# Editing an antibody against small nuclear ribonucleoprotein G

The target was small nuclear ribonucleoprotein G, a core spliceosomal protein, from the fungal group leotiomyceta. The antibody's site spanned several strands and the charged C-terminal tail.

Target sequence: MPQAQPELKKYLEKRVLVQLNGSRKVLGVLRGYDVYLNIVLEDAVEERSGGERIPIGMVVIRGNAVVMLEALDRIAGDDKGGR

Starting antibody Fv: VH: QVQLQQSGAELVKPGASVKLSCKASGYTFTSFFMYWVKQRPGQGLEWIGEIDSDGGKTNFNEKFKSKATLTVDKSSSTAYMQLSSLTSEDSAVYYCTRLESFGYWGQGTLVTVSA VL: DIQMTQSPASLSVSVGETVTITCRASENVRIYLAWYQQKQGKSPQLLVYATDYLGDGVPSRFSGSGSGTQYSLKINSLQSEDFGSYYCQHSYKNPWTFGGGTKLEIK

A model of the two together, with the target as the first chain:
């Protein structure tokens, strides 16, 4: 294995808050990702910079648009501190 | 599709112990914590504690640390809670739940402590 | 422990009215605030998580709001199936605690 990078595998099935470029946020369930960190979210809701929330269903987000990804649920098997 | 199926009602004597079960289906059991909640009749809800279903590590509300023991069986996707040294104050409905953003709950197990 | 003070303790209202239930935390709980509905004899069911996101399948007449130490659940155009008890709950730090509950009765 050529790399040591954050494991998105632990985020599968989790409800995640994704911060995008331009102060946009998407909340959804992580269903997939690839080596370029493109991600698939199910049941997604986009929060626009004005605070409006729009259901957007299943969406693919390009990895280069992602600023940060945060799980809203505790991750089992992760020995990092809880909230 | 997600289901948390809890064991049946218990009638037990003071001083005894009881072990409650919670069988999970419809999701990857080892990916999520399992939480336990107590509800006395006509009263509110109390968080007992949590268990990491992958490694079995636990955290408790200090109030329940000496009362409850939490375990999991990964092969059967089942969480357990043992309550020890039972008193009438332990008579309640006990829930297993995932809490958090999905909020799935078991149906509850009534425990009645009677002499 | 973070105390969750919920008001009112009970409420009797008519179908079609708008209801607001409040929850005050004794310290800042950030976004980690949820609302549950419990009907008589049933398990709690999630309404709102992370302050203002609706749980799966929850009708849009429910909404959450708040920040810091003050949080609210609003029910617009109340329906007969909305009667029951409502609880707020924080998941910010150990122990996670619930509010004392609000019993909603339909006239």
């Amino acid at each position: 294995m050529p790399q040591a990078q954050p494991e998105l595998k632990k985020y599968l099935e989790k409800r995640v808050l994704v911060q995008l470029n331009g102060s946009r946020k998407v909340l959804g369930v992580l269903r997939g990702y690839d080596v370029y960190l493109n991600i698939v979210l199910e049941d997604a809701v986009e929060e626009r910079s004005g605070g409006e929330r729009i259901p957007i269903g299943m969406v693919v987000i390009r990895g280069n648009a992602v600023v940060m990804l945060e799980a809203l649920d505790r991750i089992a098997g992760d020995d990092k501190g809880g909230r | 599709q997600v289901q948390l199926q809890q064991s049946g009602a218990e009638l037990v004597k003071p001083g005894a112990s009881v072990k409650l079960s919670c069988k999970a289906s419809g999701y990857t059991f080892t990916s999520f914590f399992m939480y336990w909640v107590k509800q006395r009749p006509g009263q509110g809800l109390e968080w007992i504690g949590e268990i990491d279903s992958d490694g079995g590590k636990t955290n408790f509300n200090e109030k329940f640390k000496s009362k409850a023991t939490l375990t999991v069986d990964k092969s059967s996707s089942t969480a357990y809670m043992q309550l020890s040294s039972l008193t009438s104050e332990d008579s309640a409905v006990y829930y297993c739940t995932r809490l958090e953003s999905f909020g799935y709950w078991g149906q509850g197990t009534l425990v009645t402590v009677s002499a | 422990d973070i105390q969750m003070t919920q008001s009112p303790a009970s409420l009797s209202v008519s179908v079609g009215e708008t209801v607001t239930i409040t929850c005050r935390a004794s310290e800042n709980v950030r976004i980690y605030l949820a609302w549950y509905q419990q009907k008589q004899g049933k398990s709690p069911q999630l309404l709102v998580y992370a302050t203002d996101y609706l749980g799966d399948g929850v009708p849009s007449r429910f909404s959450g709001s708040g920040s810091g130490t003050q949080y609210s659940l609003k029910i617009n155009s109340l329906q007969s199936e909305d009667f029951g008890s409502y609880y707020c709950q924080h998941s910010y730090k150990n122990p996670w605690t619930f509010g004392g509950g609000t019993k909603l009765e339909i006239k």

Residues are numbered sequentially along each chain, not by an antibody scheme. All structures and binding effects here were predicted, and none was measured.

## 1. Heavy-chain Asp54

Changing heavy-chain aspartate 54 to phenylalanine left predicted affinity about level, so the starting design remained the current lead. In CDR-H2, the ring touched target Ala76 as well as Gly77, apparently to little benefit.

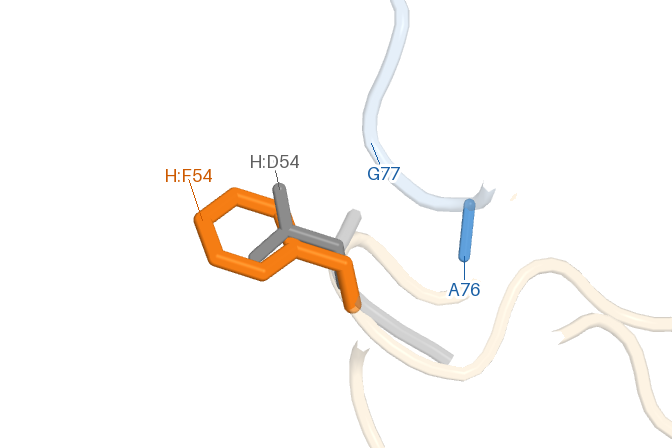
Heavy-chain aspartate 54 (gray) to phenylalanine (orange), with target Ala76 and Gly77 (blue). Throughout, dashed lines are the polar contacts of just the one model drawn; the text counts only contacts that most of the models share.

## 2. Heavy-chain Phe33

With heavy-chain phenylalanine 33 changed to glutamate, predicted affinity fell sharply. This CDR-H1 position still met target Arg74 and Ala76 and gained a hydrogen bond to the latter's backbone, but contacts elsewhere with target Arg83 disappeared. A carboxylate probably could not replace the ring's broad surface.

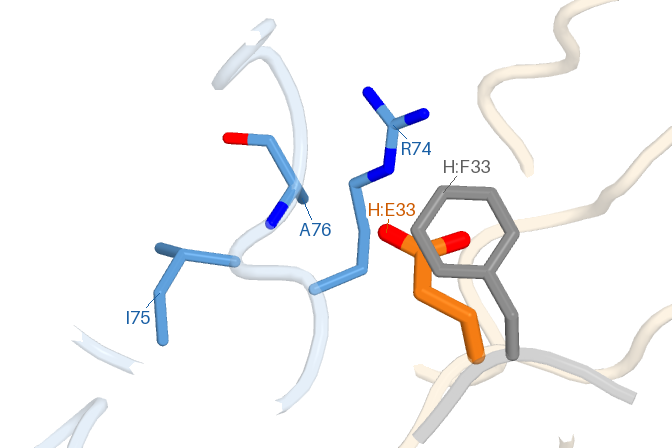
Heavy-chain phenylalanine 33 to glutamate, with target Arg74 and Ala76.

## 3. Heavy-chain Ser31, light-chain Asp52 and Ser91

This mutant combined heavy-chain serine 31 to lysine with light-chain aspartate 52 to tyrosine and serine 91 to aspartate, and it underperformed in silico. The new lysine and aspartate formed salt bridges with target Glu13 and Lys80, respectively. However, the pose shifted and bridges to target Arg53 and Arg83 broke, perhaps outweighing those gains.

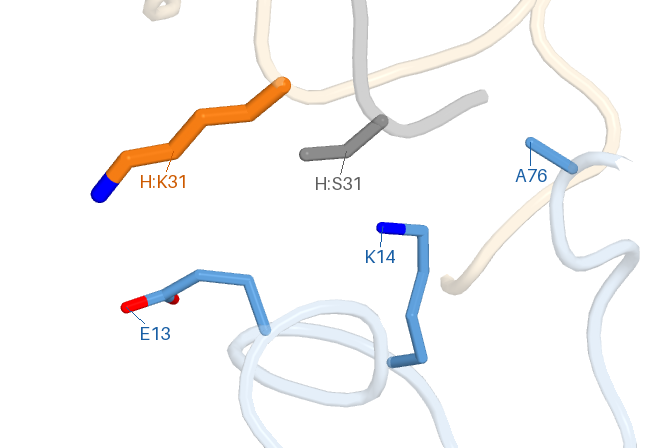
Heavy-chain serine 31 to lysine, with target Glu13, Lys14 and Ala76.

## 4. Heavy-chain Phe32 and Tyr35, light-chain Ser91

Heavy-chain phenylalanine 32 to leucine and tyrosine 35 to tryptophan, with light-chain serine 91 to arginine, lowered predicted affinity greatly. No reliable pose emerged. Repulsion between the new arginine and target Arg83 is conceivable, but no single edit can be blamed.

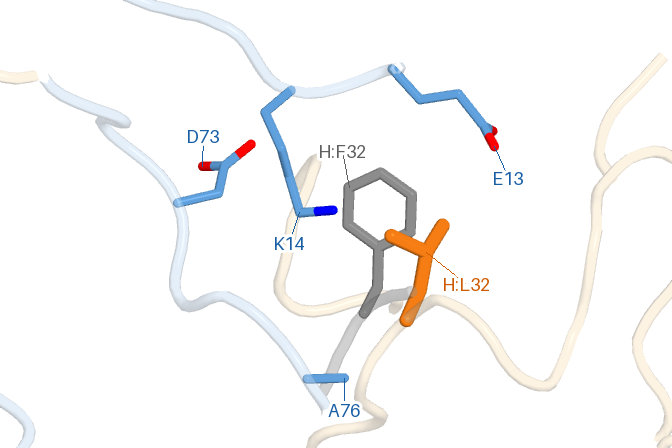
Heavy-chain phenylalanine 32 to leucine, overlaid on the earlier pose, with target Glu13 and Lys14.

## 5. Heavy-chain Ser101

The heavy-chain serine 101 to asparagine mutant underperformed in silico. The CDR-H3 serine had hydrogen-bonded to target Arg15 and Asp73. Asparagine bonded to Arg15 through its backbone and reached target Leu72, but lost Asp73, suggesting that the small hydroxyl fitted better.

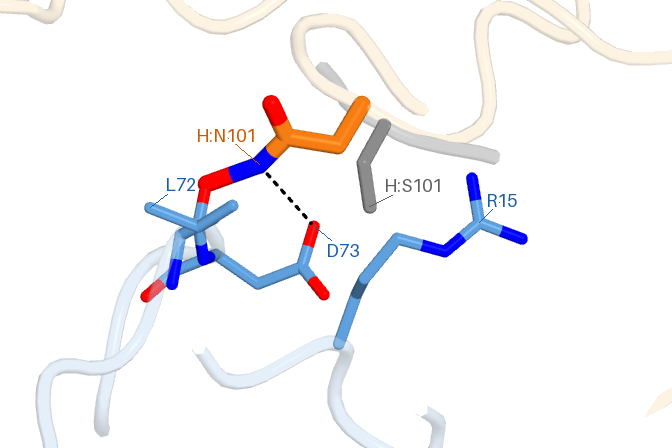
Heavy-chain serine 101 to asparagine, with target Arg15, Leu72 and Asp73.

## 6. Heavy-chain Phe33

When heavy-chain phenylalanine 33 was changed to valine, predicted affinity fell. Valine touched target Arg74 but no longer reached Ala76. Together with mutant 2, this suggested a preference for a large nonpolar side chain.

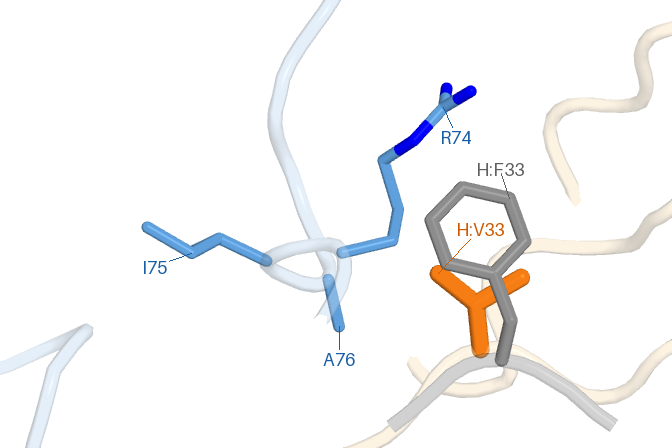
Heavy-chain phenylalanine 33 to valine, with target Arg74 and Ala76.

## 7. Heavy-chain Met34

Heavy-chain methionine 34 to isoleucine raised predicted affinity, and this mutant became the current lead. Neither CDR-H1 residue made lasting contact with the target. Light-chain Ala50 newly touched target Leu72, but the contacts offered no direct explanation.

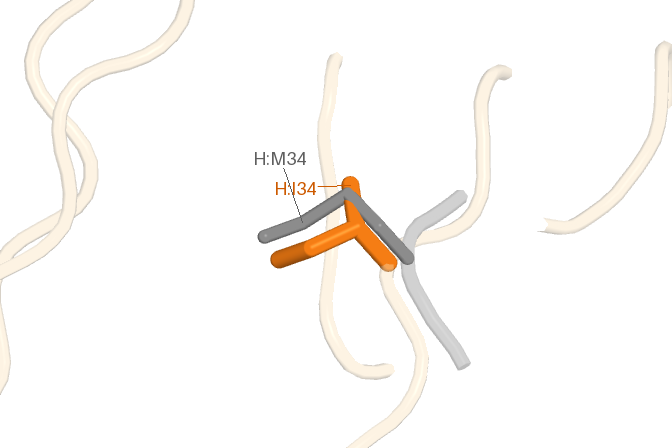
Heavy-chain methionine 34 to isoleucine, with no target residue close enough to draw.

## 8. Heavy-chain Ser31, Phe32 and Asp54

Heavy-chain serine 31 to arginine, phenylalanine 32 to histidine and aspartate 54 to glutamate together roughly matched the current lead in silico and were not kept. Arginine replaced a hydrogen bond to target Glu13 with a salt bridge and reached Leu12. Histidine lost the packing against target Lys14, possibly offsetting this, while position 54 stayed unengaged.

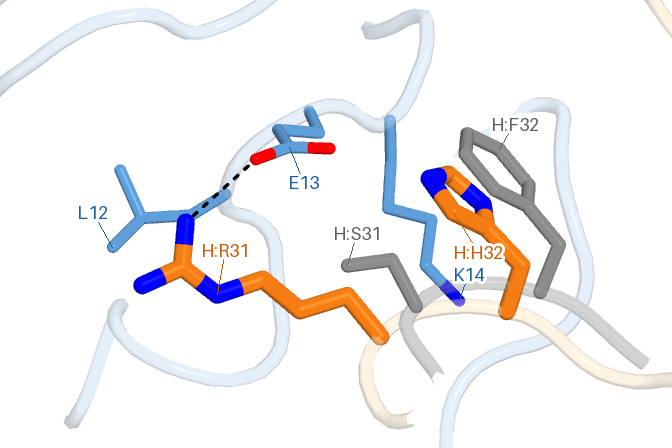
Heavy-chain serine 31 to arginine and phenylalanine 32 to histidine, with target Leu12, Glu13 and Lys14.

## 9. Light-chain Tyr92

Light-chain tyrosine 92 to glutamate lowered predicted affinity. The CDR-L3 ring had rested against target Arg83, whereas glutamate found no stable partner despite its complementary charge.

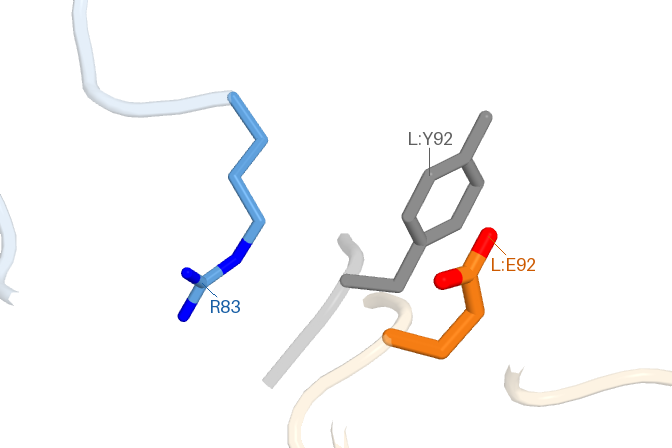
Light-chain tyrosine 92 to glutamate, with target Arg83.

## 10. Light-chain Asp52

The light-chain aspartate 52 to phenylalanine mutant underperformed in silico. In CDR-L2, a salt bridge and backbone hydrogen bond to target Arg53 gave way to simple packing. As in mutant 3, a ring seemed a poor substitute for the charge.

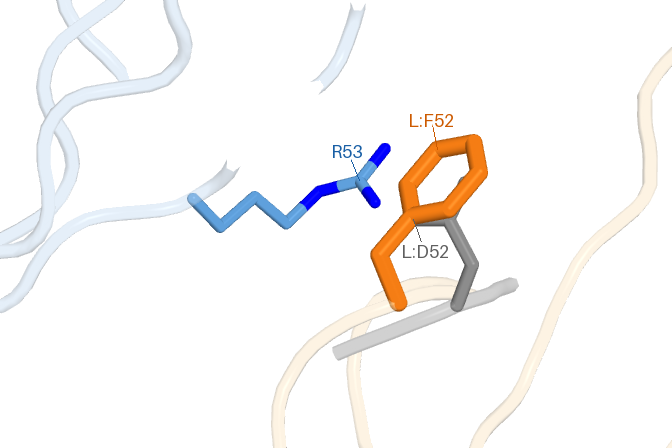
Light-chain aspartate 52 to phenylalanine, with target Arg53.

## 11. Heavy-chain Glu50

On changing heavy-chain glutamate 50 to glutamine, predicted affinity fell steeply. The CDR-H2 glutamate had formed a salt bridge with target Arg74 and touched Lys80, while glutamine met only Ala76. Because the two side chains are similar in size, the lost charge was the likely cause.

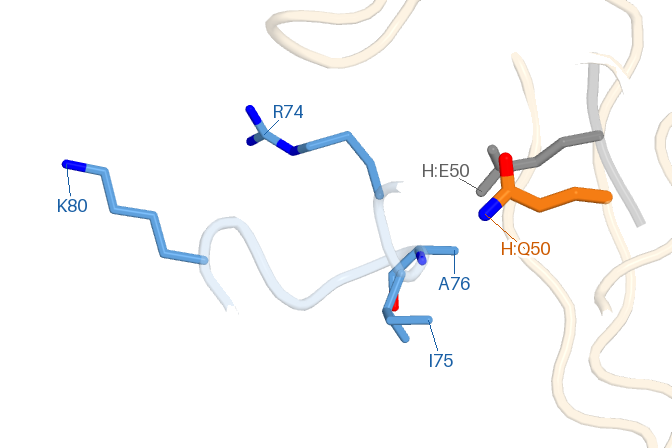
Heavy-chain glutamate 50 to glutamine, with target Arg74, Ala76 and Lys80.

## 12. Heavy-chain Glu50 and Phe102, light-chain Tyr32

Combining heavy-chain glutamate 50 to asparagine and phenylalanine 102 to glutamate with light-chain tyrosine 32 to aspartate gave a mutant that underperformed badly in silico. It could not be placed dependably on the target. The edits removed the charge paired with target Arg74 and the rings against Arg15 and Arg83, any of which may have mattered.

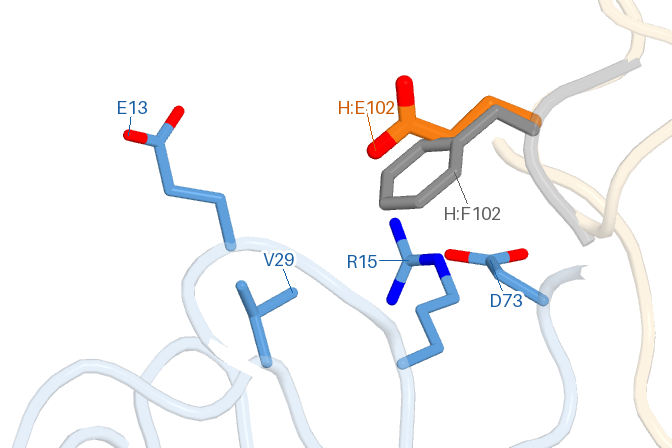
Heavy-chain phenylalanine 102 to glutamate, with target Arg15, Val29 and Asp73.

## 13. Heavy-chain Phe32 and Glu100, light-chain Trp96

This mutant carried heavy-chain phenylalanine 32 to histidine and glutamate 100 to aspartate, plus light-chain tryptophan 96 to leucine. It outperformed the current lead in silico and replaced it. Histidine preserved packing against target Glu13 and Lys14. The shorter CDR-H3 acid stayed near the like-charged target Asp73 and lost Arg74 and Arg83, while leucine gave up a marginal contact with Arg83. These changes did not explain the gain.

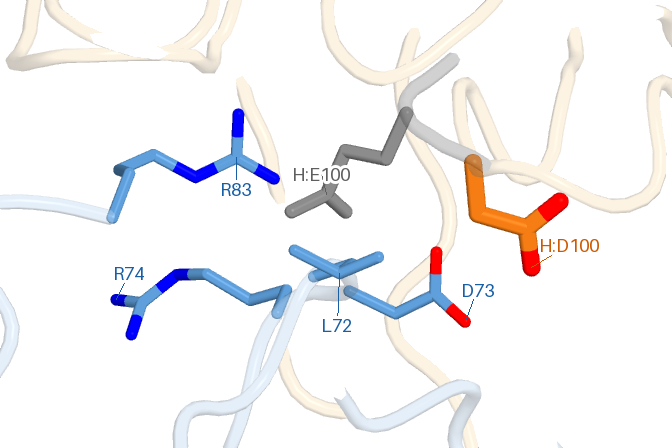
Heavy-chain glutamate 100 to aspartate, with target Asp73, Arg74 and Arg83.

## 14. Light-chain Tyr49

Light-chain tyrosine 49 to tryptophan, a framework edit, reduced predicted affinity. The larger ring reached target Leu27 and Leu72 but lost the hydrogen bond to Arg15, which was apparently worth more than the added packing.

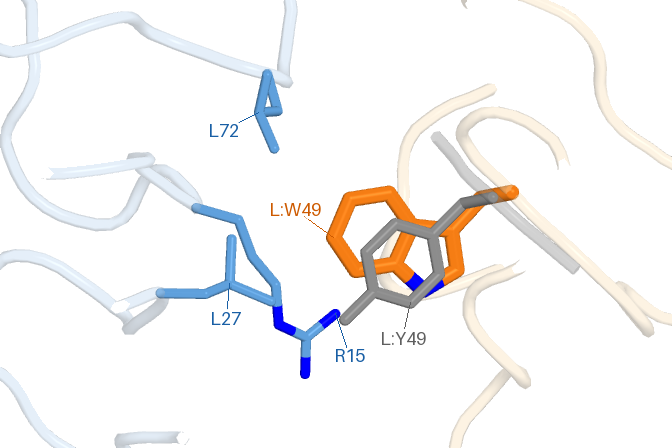
Light-chain tyrosine 49 to tryptophan, with target Arg15, Leu27 and Leu72.

## 15. Heavy-chain Ser31 and Asp54, light-chain Val29

With heavy-chain serine 31 to arginine and aspartate 54 to glutamate, plus light-chain valine 29 to isoleucine, predicted affinity rose and the mutant became the current lead. Arginine kept the backbone hydrogen bond to target Lys14, adding a salt bridge to Glu13 and packing against Leu12. The other edited residues made no persistent target contact. Still, arginine cannot take sole credit, since both heavy-chain edits also appeared in the neutral mutant 8.

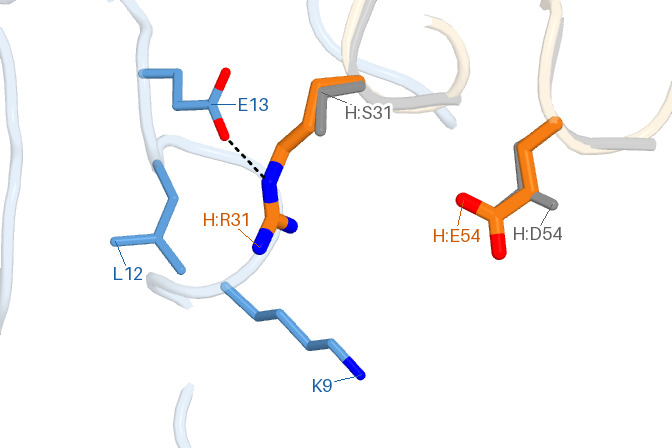
Heavy-chain serine 31 to arginine and aspartate 54 to glutamate, with target Lys9, Leu12 and Glu13.

## 16. Light-chain Tyr53

Light-chain tyrosine 53 to glutamine underperformed in silico. This CDR-L2 position kept target Leu27 but lost its packing against Arg53 and hydrogen bond to Glu47. Glutamine probably lacked the reach and flat face to do both jobs.

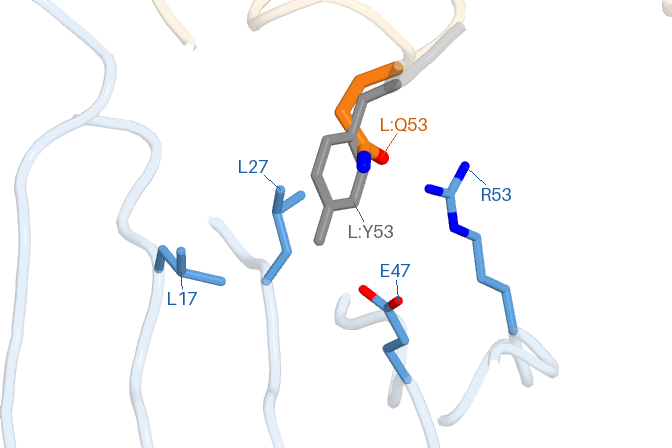
Light-chain tyrosine 53 to glutamine, with target Leu27, Glu47 and Arg53.

## 17. Heavy-chain Ser101

Heavy-chain serine 101 to arginine caused a large fall in predicted affinity and left the pose uncertain. Like asparagine, arginine was plausibly too large for serine's place beside target Arg15 and Asp73, and Arg15 may also have repelled it.

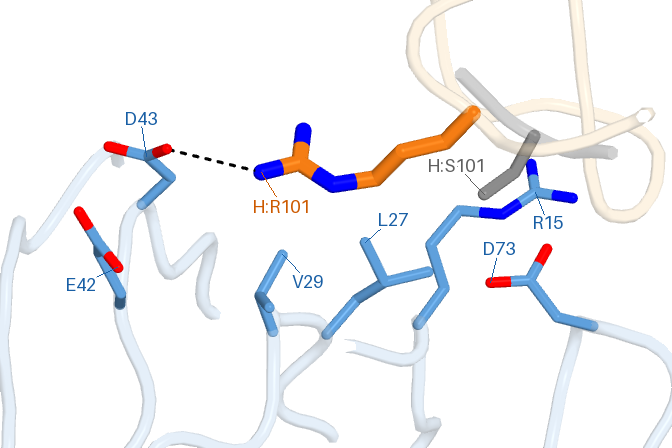
Heavy-chain serine 101 to arginine, with target Arg15, Val29 and Asp73.

## The final design and what the target wants

Mutant 15 was the best design and far outperformed the start in silico. It had accumulated heavy-chain Arg31, His32, Ile34, Glu54 and Asp100, and light-chain Ile29 and Leu96.

Final antibody Fv: VH: QVQLQQSGAELVKPGASVKLSCKASGYTFTRHFIYWVKQRPGQGLEWIGEIDSEGGKTNFNEKFKSKATLTVDKSSSTAYMQLSSLTSEDSAVYYCTRLDSFGYWGQGTLVTVSA VL: DIQMTQSPASLSVSVGETVTITCRASENIRIYLAWYQQKQGKSPQLLVYATDYLGDGVPSRFSGSGSGTQYSLKINSLQSEDFGSYYCQHSYKNPLTFGGGTKLEIK

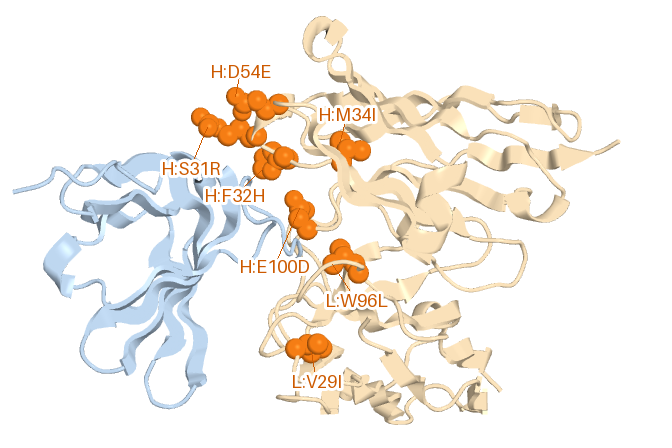
The final complex, with the target pale blue, the antibody pale orange and side chains that differ from the start as orange spheres.

The predictions favor meeting this target's arginines with acids and aromatic rings. On the heavy chain, that means a negative charge at 50 and a large ring at 33 for target Arg74, plus a small hydroxyl at 101 for target Arg15 and Asp73. On the light chain, it means aspartate at 52 and tyrosine at 53 for target Arg53, and tyrosine at 49 for target Arg15. Light-chain Tyr92 was also preferred to glutamate.

Heavy-chain Arg31, facing target Glu13, was favored only as part of a combination, while heavy-chain Ile34 showed that a residue without steady target contact can raise predicted affinity. The predictions argue against neutralizing the paired acids, replacing those rings or enlarging heavy-chain Ser101, even when the replacement makes new contacts.